Nanobody design against a DUF1330 domain-containing protein from Roseobacteraceae

Target sequence: MSVYVIACLTPDPEQMDAYQTYMATALPLLEKVGGKLSQHFPVGDVVVGEKPTEAIMVVEYPDIAAVHALFDSDEYQQLIPVRDRAFSTYSVSIVS

Starting nanobody, numbered sequentially rather than by an antibody scheme: EVQLVESGGGLVQAGGSLRLSCVASGITLSADLMAWYRQPPGNERDWVATIIGEKIRYADSVKGRFTVSRDNAKNTLYLQMNSLEPEDTATYYCWDFWENIWGQGTLVTVSS

Co-folded model of the target and the binder:
């Protein structure tokens, strides 16, 4: 019944304060809905094509409803300005 | 428990060099995003450098003088500081992105 979510993100290395703010607030919200950070990877050298992102997070949620409960919440929505400063690209997808 | 411990700070004359170390426990540095920050006396913490995978980015104020390196066997991040200037005086911190933790800091004083 668990679902996995992949976050593809490109941190702005000059905006580490925004990173810290985003992560310090977002991780407790993620945990509140039962989410767990499963793995995280820096993306290394390109083998073929263009680099898709700089970093990948894999998060496990108990179900799809938990994913929407986090990202649709007022608390998360208030983070979007700081998120947009911290990352030049940011996407979240349910993988199946 | 995840911990970061900085060391290598001290008093140095302008133009001198120091190497700072950040030893990690409870995490594997090679799979992580890390940064060096510094806090000058009476000022806010300033970004110094970031390492993401094999890529390293530096603040303009330290570019060409400071070099970040990593020793994965020792789980240690280094900051080599050359051509130090009095404005480099600060407490230097390492920071881990994924765990959102800081070390205790190590003081660098550059005298004129």
């Amino acid at each position: 019944m668990s679902v996995y979510v992949i976050a593809c993100l490109t941190p702005d290395p000059e905006q580490m304060d925004a990173y810290q703010t985003y992560m310090a607030t977002a991780l407790p919200l993620l945990e509140k809905v039962g989410g767990k950070l499963s793995q995280h990877f820096p993306v290394g050298d390109v083998v073929v094509g263009e680099k898709p992102t700089e970093a990948i997070m894999v998060v496990e949620y108990p179900d799809i409803a938990a994913v929407h409960a986090l990202f649709d919440s007022d608390e998360y929505q208030q983070l979007i300005p700081v998120r947009d400063r911290a990352f030049s690209t940011y996407s979240v997808s349910i993988v199946s | 428990e995840v911990q970061l411990v900085e060391s290598g700070g001290g008093l140095v004359q302008a133009g001198g060099s120091l190497r700072l170390s950040c030893v990690a426990s409870g995490i594997t540095l090679s799979a992580d995003l890390m940064a060096w920050y510094r806090q000058p006396p009476g000022n806010e913490r300033d970004w110094v450098a970031t390492i993401i995978g094999e890529k390293i980015r530096y603040a303009d104020s330290v570019k060409g003088r400071f070099t970040v390196s990593r020793d994965n066997a020792k789980n240690t991040l280094y900051l080599q500081m050359n051509s130090l200037e009095p404005e480099d005086t600060a407490t230097y911190y390492c920071w881990d992105f994924w765990e959102n933790i800081w070390g205790q800091g190590t003081l660098v004083t550059v005298s004129s």

All structures and changes in binding described here were computed, not measured.

Step 1. A31T and W95N were made together. The binder's A31, in CDR1, grazed target P42, and its W95, in CDR3, lay against the target's helical residues M16, Y19 and Q20. The predicted call was reduced binding. The variant could not be placed reliably on the target. Losing the broad tryptophan ring was a plausible cause, but the two edits were not separated.

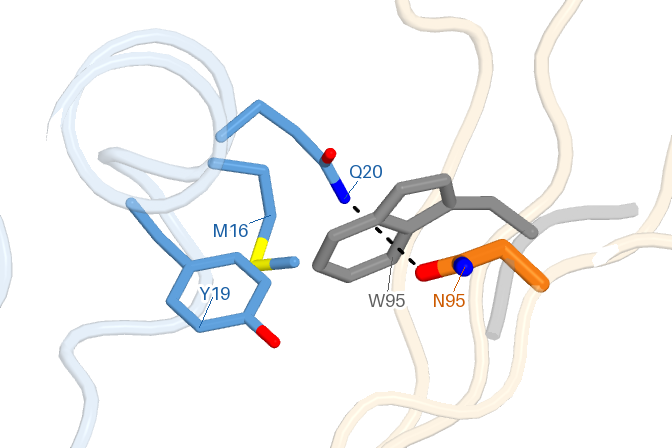
W95N beside target M16, Y19 and Q20, with the old side chain in gray, the new one in orange and target residues in blue. Only one of the repeated predictions is pictured each time, with dashes for its possible hydrogen bonds; the text follows the consensus of the predictions, so the two can differ.

Step 2. W98L and E99D changed neighbors in CDR3. W98 rested on target strand residues H40, A55 and M57, while E99 had no stable partner. According to the structural model, the pair greatly increased binding. The binder shifted: L98 met target H40, P42 and A55, and D99 formed a hydrogen bond to H40. Binder S30 and L33 also reached target P42, and binder I52 reached P13. The smaller side chains may have let the loop seat better, though neither could be credited alone. This variant became the parent sequence.

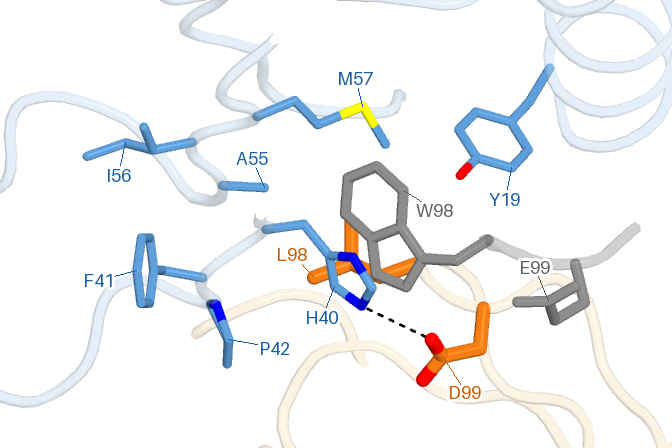
W98L and E99D, with target residues including H40, P42, A55 and M57.

Step 3. A31S added a hydroxyl to a CDR1 residue that now had no steady hold on the target. Its predicted affinity trailed that of the parent sequence. S31 only brushed target P42, and binder T50 lost touch with target M16. A polar group was perhaps poorly suited to the proline's nonpolar ring.

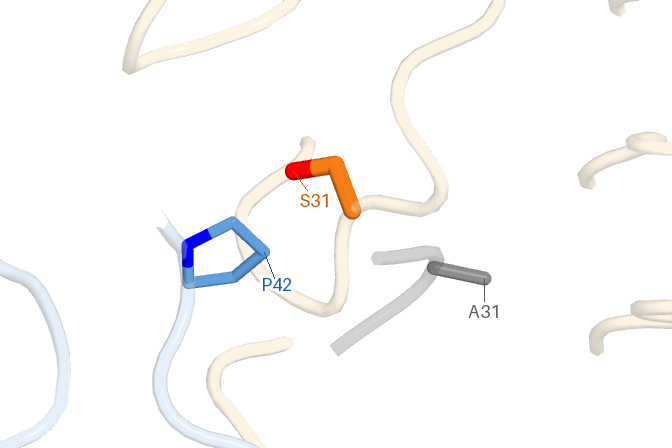
A31S beside target P42.

Step 4. L98I moved the branch point of the CDR3 side chain that sat on target H40, P42 and A55. The variant was predicted to lose affinity. I98 kept only H40. Since the two residues are the same size, shape was the likely issue.

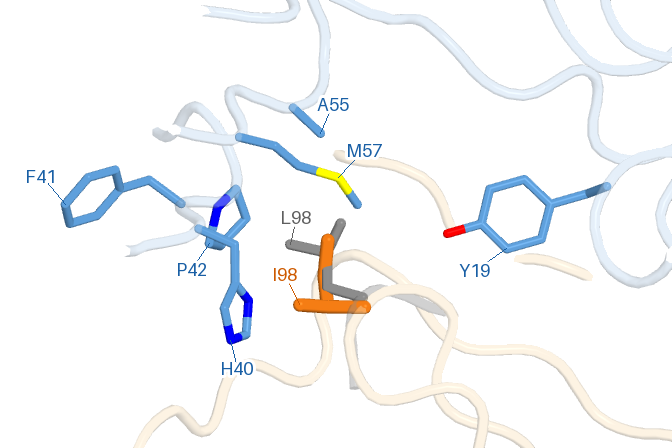
L98I, with target residues including H40, P42 and A55.

Step 5. D32A removed a negative charge from CDR1, at a position with no lasting target contact. The variant was modelled as binding much more tightly. A32 made no steady contact either, but binder T50 gained a hydrogen bond to the backbone of target P13 and binder W47 met target E14, while binder S30 left P42. The effect seemed indirect, perhaps through loop shape or charge. D32A joined the parent sequence.

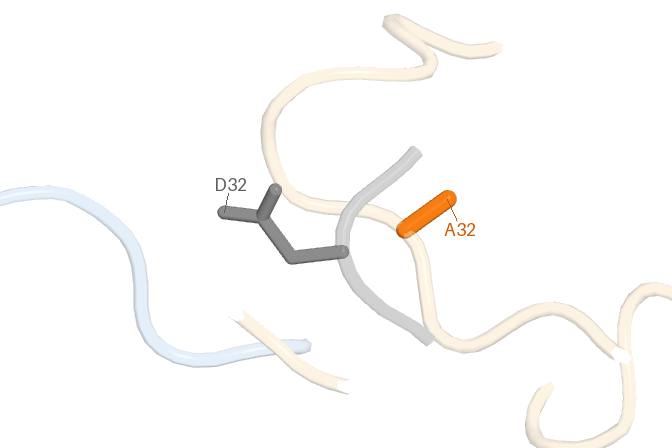
D32A, with no target residue close enough to be drawn.

Step 6. L33T altered a CDR1 leucine that lightly touched target P11, P42, E54 and A55. The computed verdict was a large loss. T33 retained only a faint contact with P11. Threonine, shorter and more polar, probably could not span this largely nonpolar patch.

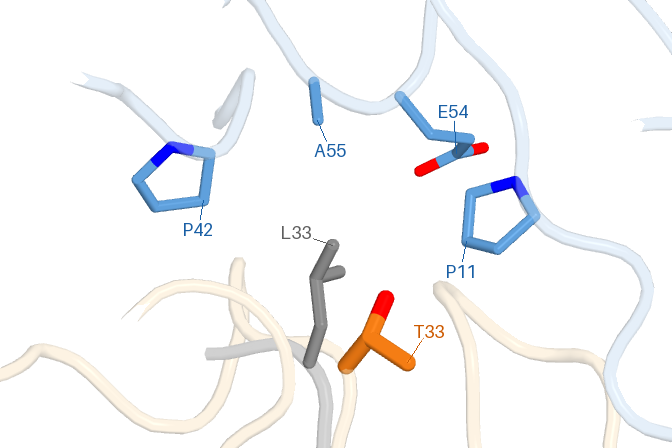
L33T among target P11, P42, E54 and A55.

Step 7. L33F was paired with L98K. Binder L33 skimmed the same patch, and binder L98 lay on target H40, F41, P42 and A55. The predicted call was sharply reduced binding. F33 settled on target P11 and M16, while K98 had only a backbone hydrogen bond with H40. Binder Y37 gained contacts, but binder F97 lost its links to target P11, M16 and Y19. Either the added bulk or the new charge could have disturbed the fit.

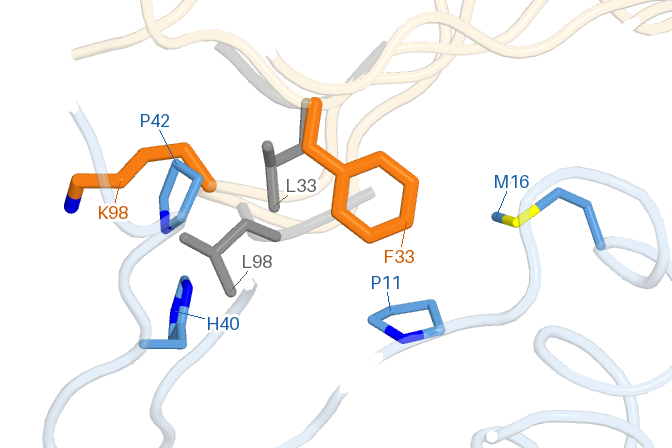
L98K and L33F with target P11, M16, H40 and P42, the old binder laid onto the new pose.

Step 8. L33V and L98M replaced the same two leucines, which both bordered target P42 and A55. According to the structural model, binding decreased greatly. No dependable pose emerged, so contacts offered no explanation. Keeping both positions hydrophobic was apparently not enough.

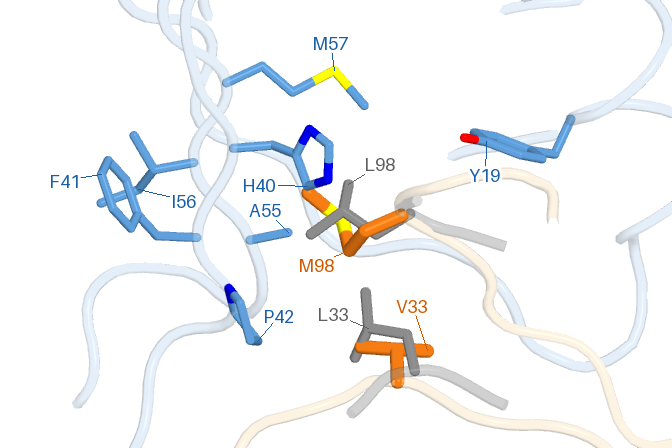
L98M and L33V, with target residues including H40, F41, P42 and A55.

Step 9. R57K changed a CDR2 arginine that lay along target P13 and E14 and formed a salt bridge with E14. Predicted affinity roughly equalled that of the parent sequence. K57 kept both packing contacts without the salt bridge, suggesting that this particular ion pair was dispensable when a long, positive side chain remained. The parent sequence kept R57.

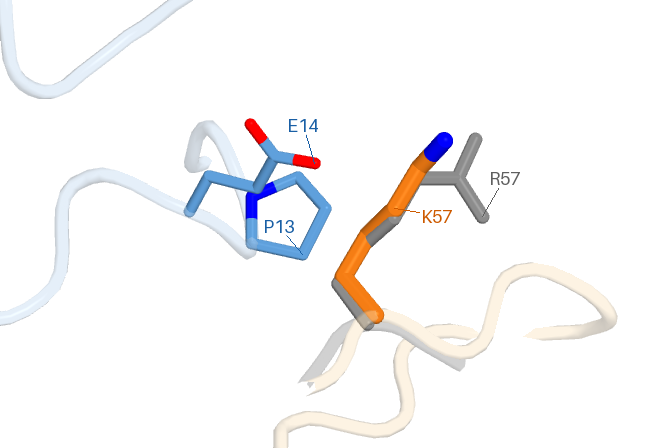
R57K beside target P13 and E14.

Step 10. I52D came with F97V. Binder I52, in CDR2, contacted target P11, P13 and E54. Binder F97, in CDR3, contacted P11, M16 and Y19, with a backbone hydrogen bond to Y19. The variant was expected to lose much of its affinity. The pose moved, leaving D52 just in reach of target E54 and V97 just in reach of Y19, and binder T50 lost its hydrogen bond. Both edits gave up nonpolar surface, and the aspartate may also have been repelled by E54.

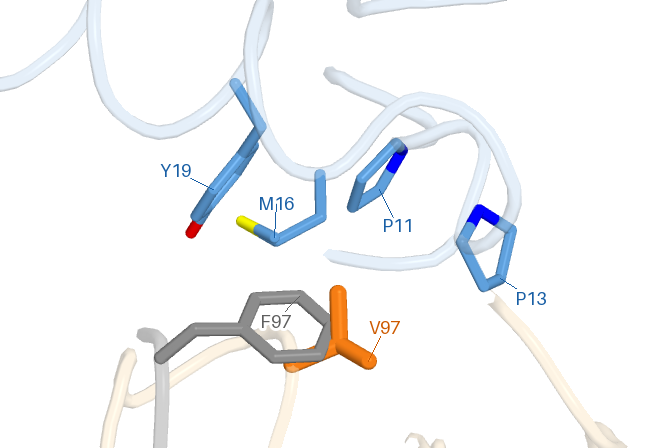
F97V with target P11, P13, M16 and Y19.

Step 11. G53F put a large ring on a CDR2 glycine that grazed target E54. The variant was modelled as binding far more loosely. Its position on the target was uncertain. There may have been no room for the ring, or the loop may have needed glycine's backbone freedom.

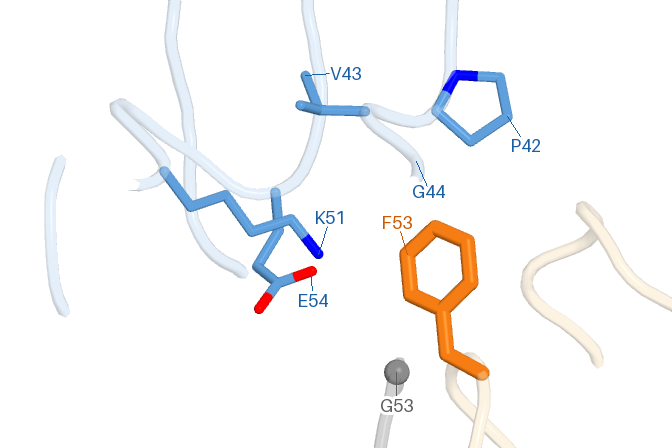
G53F near target P42, V43, G44, K51 and E54.

Step 12. T50A trimmed a CDR2 threonine that touched target P13 and M16 and formed a hydrogen bond to the P13 backbone. The computed verdict was a loss. A50 still met P13 but had neither the bond nor the M16 contact. Binder G53 gained a backbone hydrogen bond with target E54, which apparently did not make up for them.

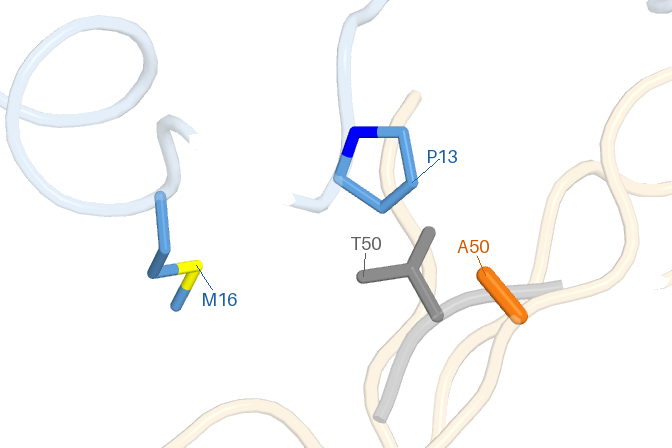
T50A beside target P13 and M16.

Step 13. R57M was combined with F97V. Binder R57 lay on target P13 and bridged to E14, while binder F97 covered P11, M16 and Y19. The predicted call was strongly reduced binding. The binder's new M57 kept P13 and E14 without the salt bridge, and V97 kept M16 and Y19. Binder I52 lost target P11, and binder L98 lost F41. Valine may have been too small, or the positive charge may have mattered.

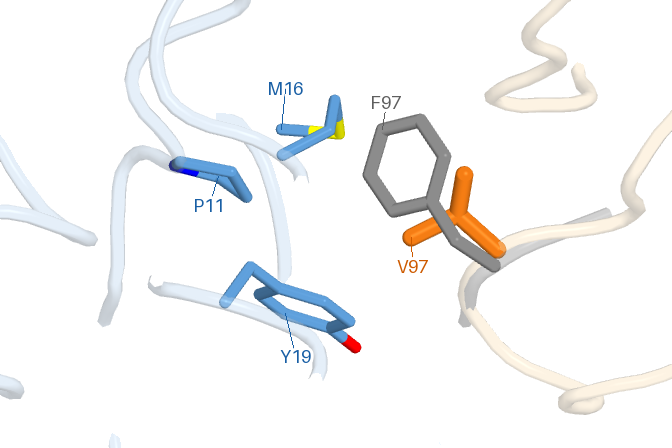
F97V with target P11, M16 and Y19.

Step 14. F97I replaced that same CDR3 ring, on target P11, M16 and Y19, with a branched aliphatic side chain. According to the structural model, it increased binding. I97 held M16 and Y19 but gave up P11 and the backbone hydrogen bond, and binder W47 left M16. These contacts did not explain the gain, although isoleucine may have fitted the helix with less strain. F97I entered the parent sequence.

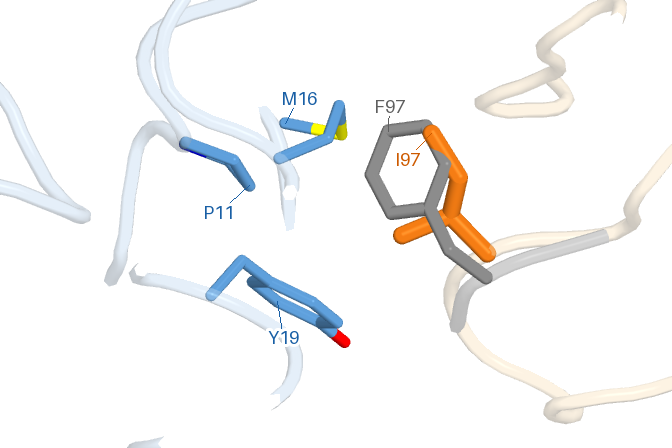
F97I with target P11, M16 and Y19.

Step 15. L98F enlarged the CDR3 residue resting on target H40, P42 and A55. Its predicted affinity fell short of the parent sequence's. F98 kept those partners and added target L9, F41, I56 and M57. Touching more residues did not mean a better fit, possibly because the ring crowded the site.

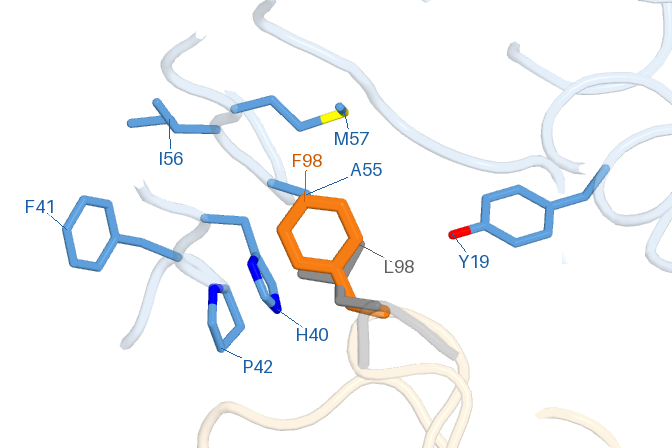
L98F, with target residues including H40, F41, P42, A55, I56 and M57.

Step 16. T50L and G53A both altered CDR2. T50 contacted target M16 and P13, bonding to the latter's backbone, and G53 lightly touched target K51 and E54. The variant was predicted to suffer a large drop in affinity. L50 met only P13, A53 had no stable partner, and binder R57 lost its salt bridge. The missing hydroxyl echoed step 12 and the lost glycine step 11, so either could have contributed.

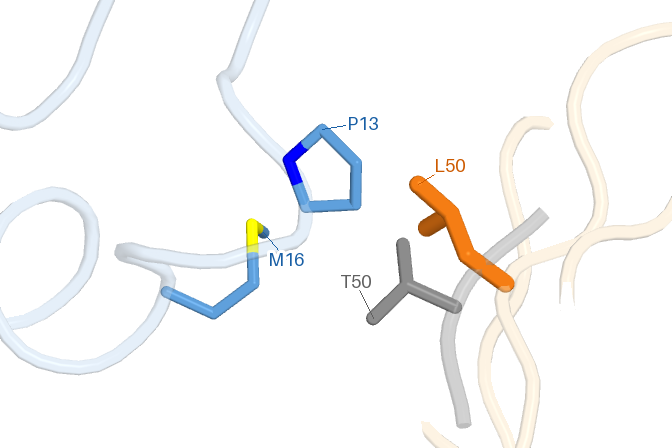
T50L beside target P13 and M16.

Step 17. I97F and D99S were made in CDR3, where I97 lay on target M16 and Y19 and D99 was hydrogen-bonded to target H40. The variant was modelled as binding much more weakly. F97 regained its earlier contacts, but S99 scarcely reached H40, and binder T50 lost its bond to target P13. Undoing step 14 probably explained part of the drop, and losing the aspartate's hydrogen bond may have added to it.

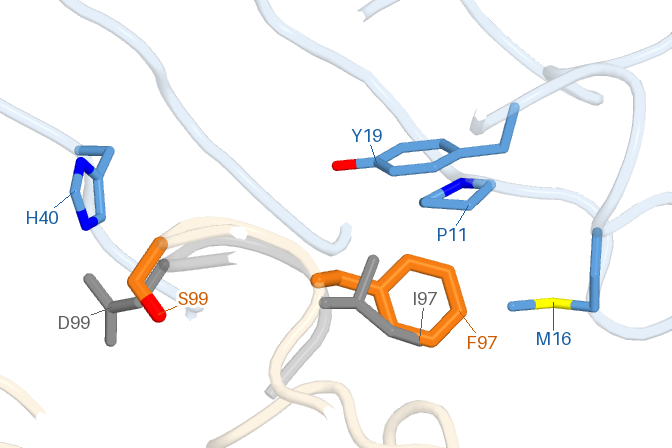
I97F and D99S with target P11, M16, Y19 and H40.

Step 18. R57I was paired with L98Y. Binder R57 lay against target P13 and E14, with its salt bridge, and binder L98 against H40, P42 and A55. The computed verdict was a heavy loss. The model found no trustworthy placement. A ring at 98 had already been unfavorable in step 15, but the share of each edit remained unknown.

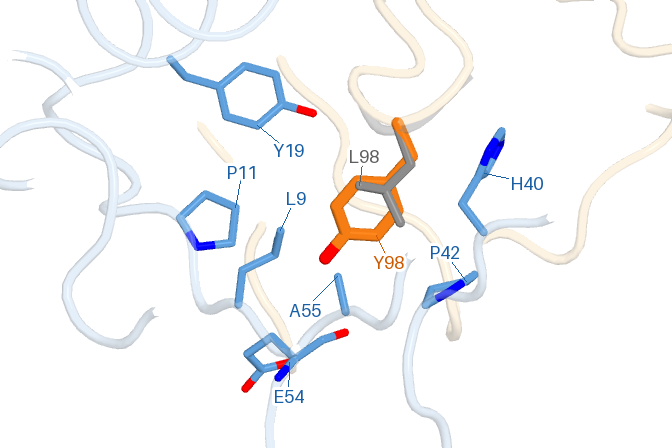
L98Y with target residues including H40, P42 and A55, the variant laid onto the earlier design's pose.

The best design was the one from step 14, carrying D32A, F97I, W98L and E99D. It was predicted to bind far better than the starting nanobody, with a confidently modelled interface.

Final sequence: EVQLVESGGGLVQAGGSLRLSCVASGITLSAALMAWYRQPPGNERDWVATIIGEKIRYADSVKGRFTVSRDNAKNTLYLQMNSLEPEDTATYYCWDILDNIWGQGTLVTVSS

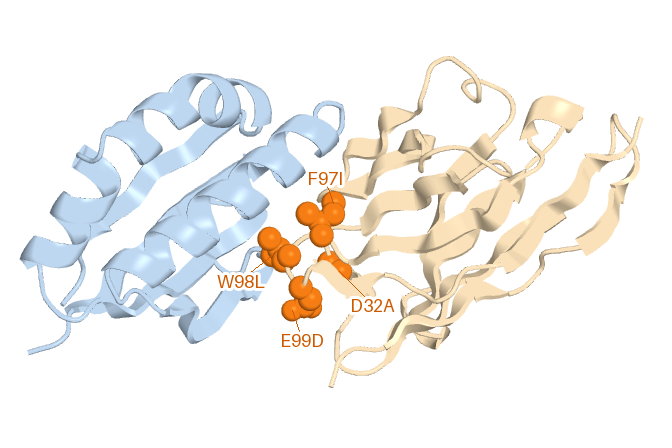
The whole final complex, with the target in pale blue, the binder in pale orange and the side chains that differ from the start as orange spheres.

The predictions favored a binder that covered three neighboring parts of the target with well-fitted, mostly nonpolar side chains. On the target's helix at M16, Y19 and Q20, they favored binder W95 and I97, with isoleucine preferred to phenylalanine. Around target H40, P42 and A55, they favored leucine at binder 98 and a hydrogen bond from binder D99, with binder A31 and L33 also covering P42. Along target P11, P13 and E14, they favored nonpolar contact from binder L33 and I52, a backbone hydrogen bond from binder T50, and arginine or lysine at binder 57. Away from direct contact, alanine was preferred to aspartate at binder 32. The support for W95, I52 and D99 was less certain, since they were changed only in pairs.

The predictions argued against small polar residues at binder 31 and 33, a bulky replacement for G53, alanine at 50, and either isoleucine or an aromatic ring at 98. Throughout, they rewarded the shape of a side chain more consistently than the number of residues it touched.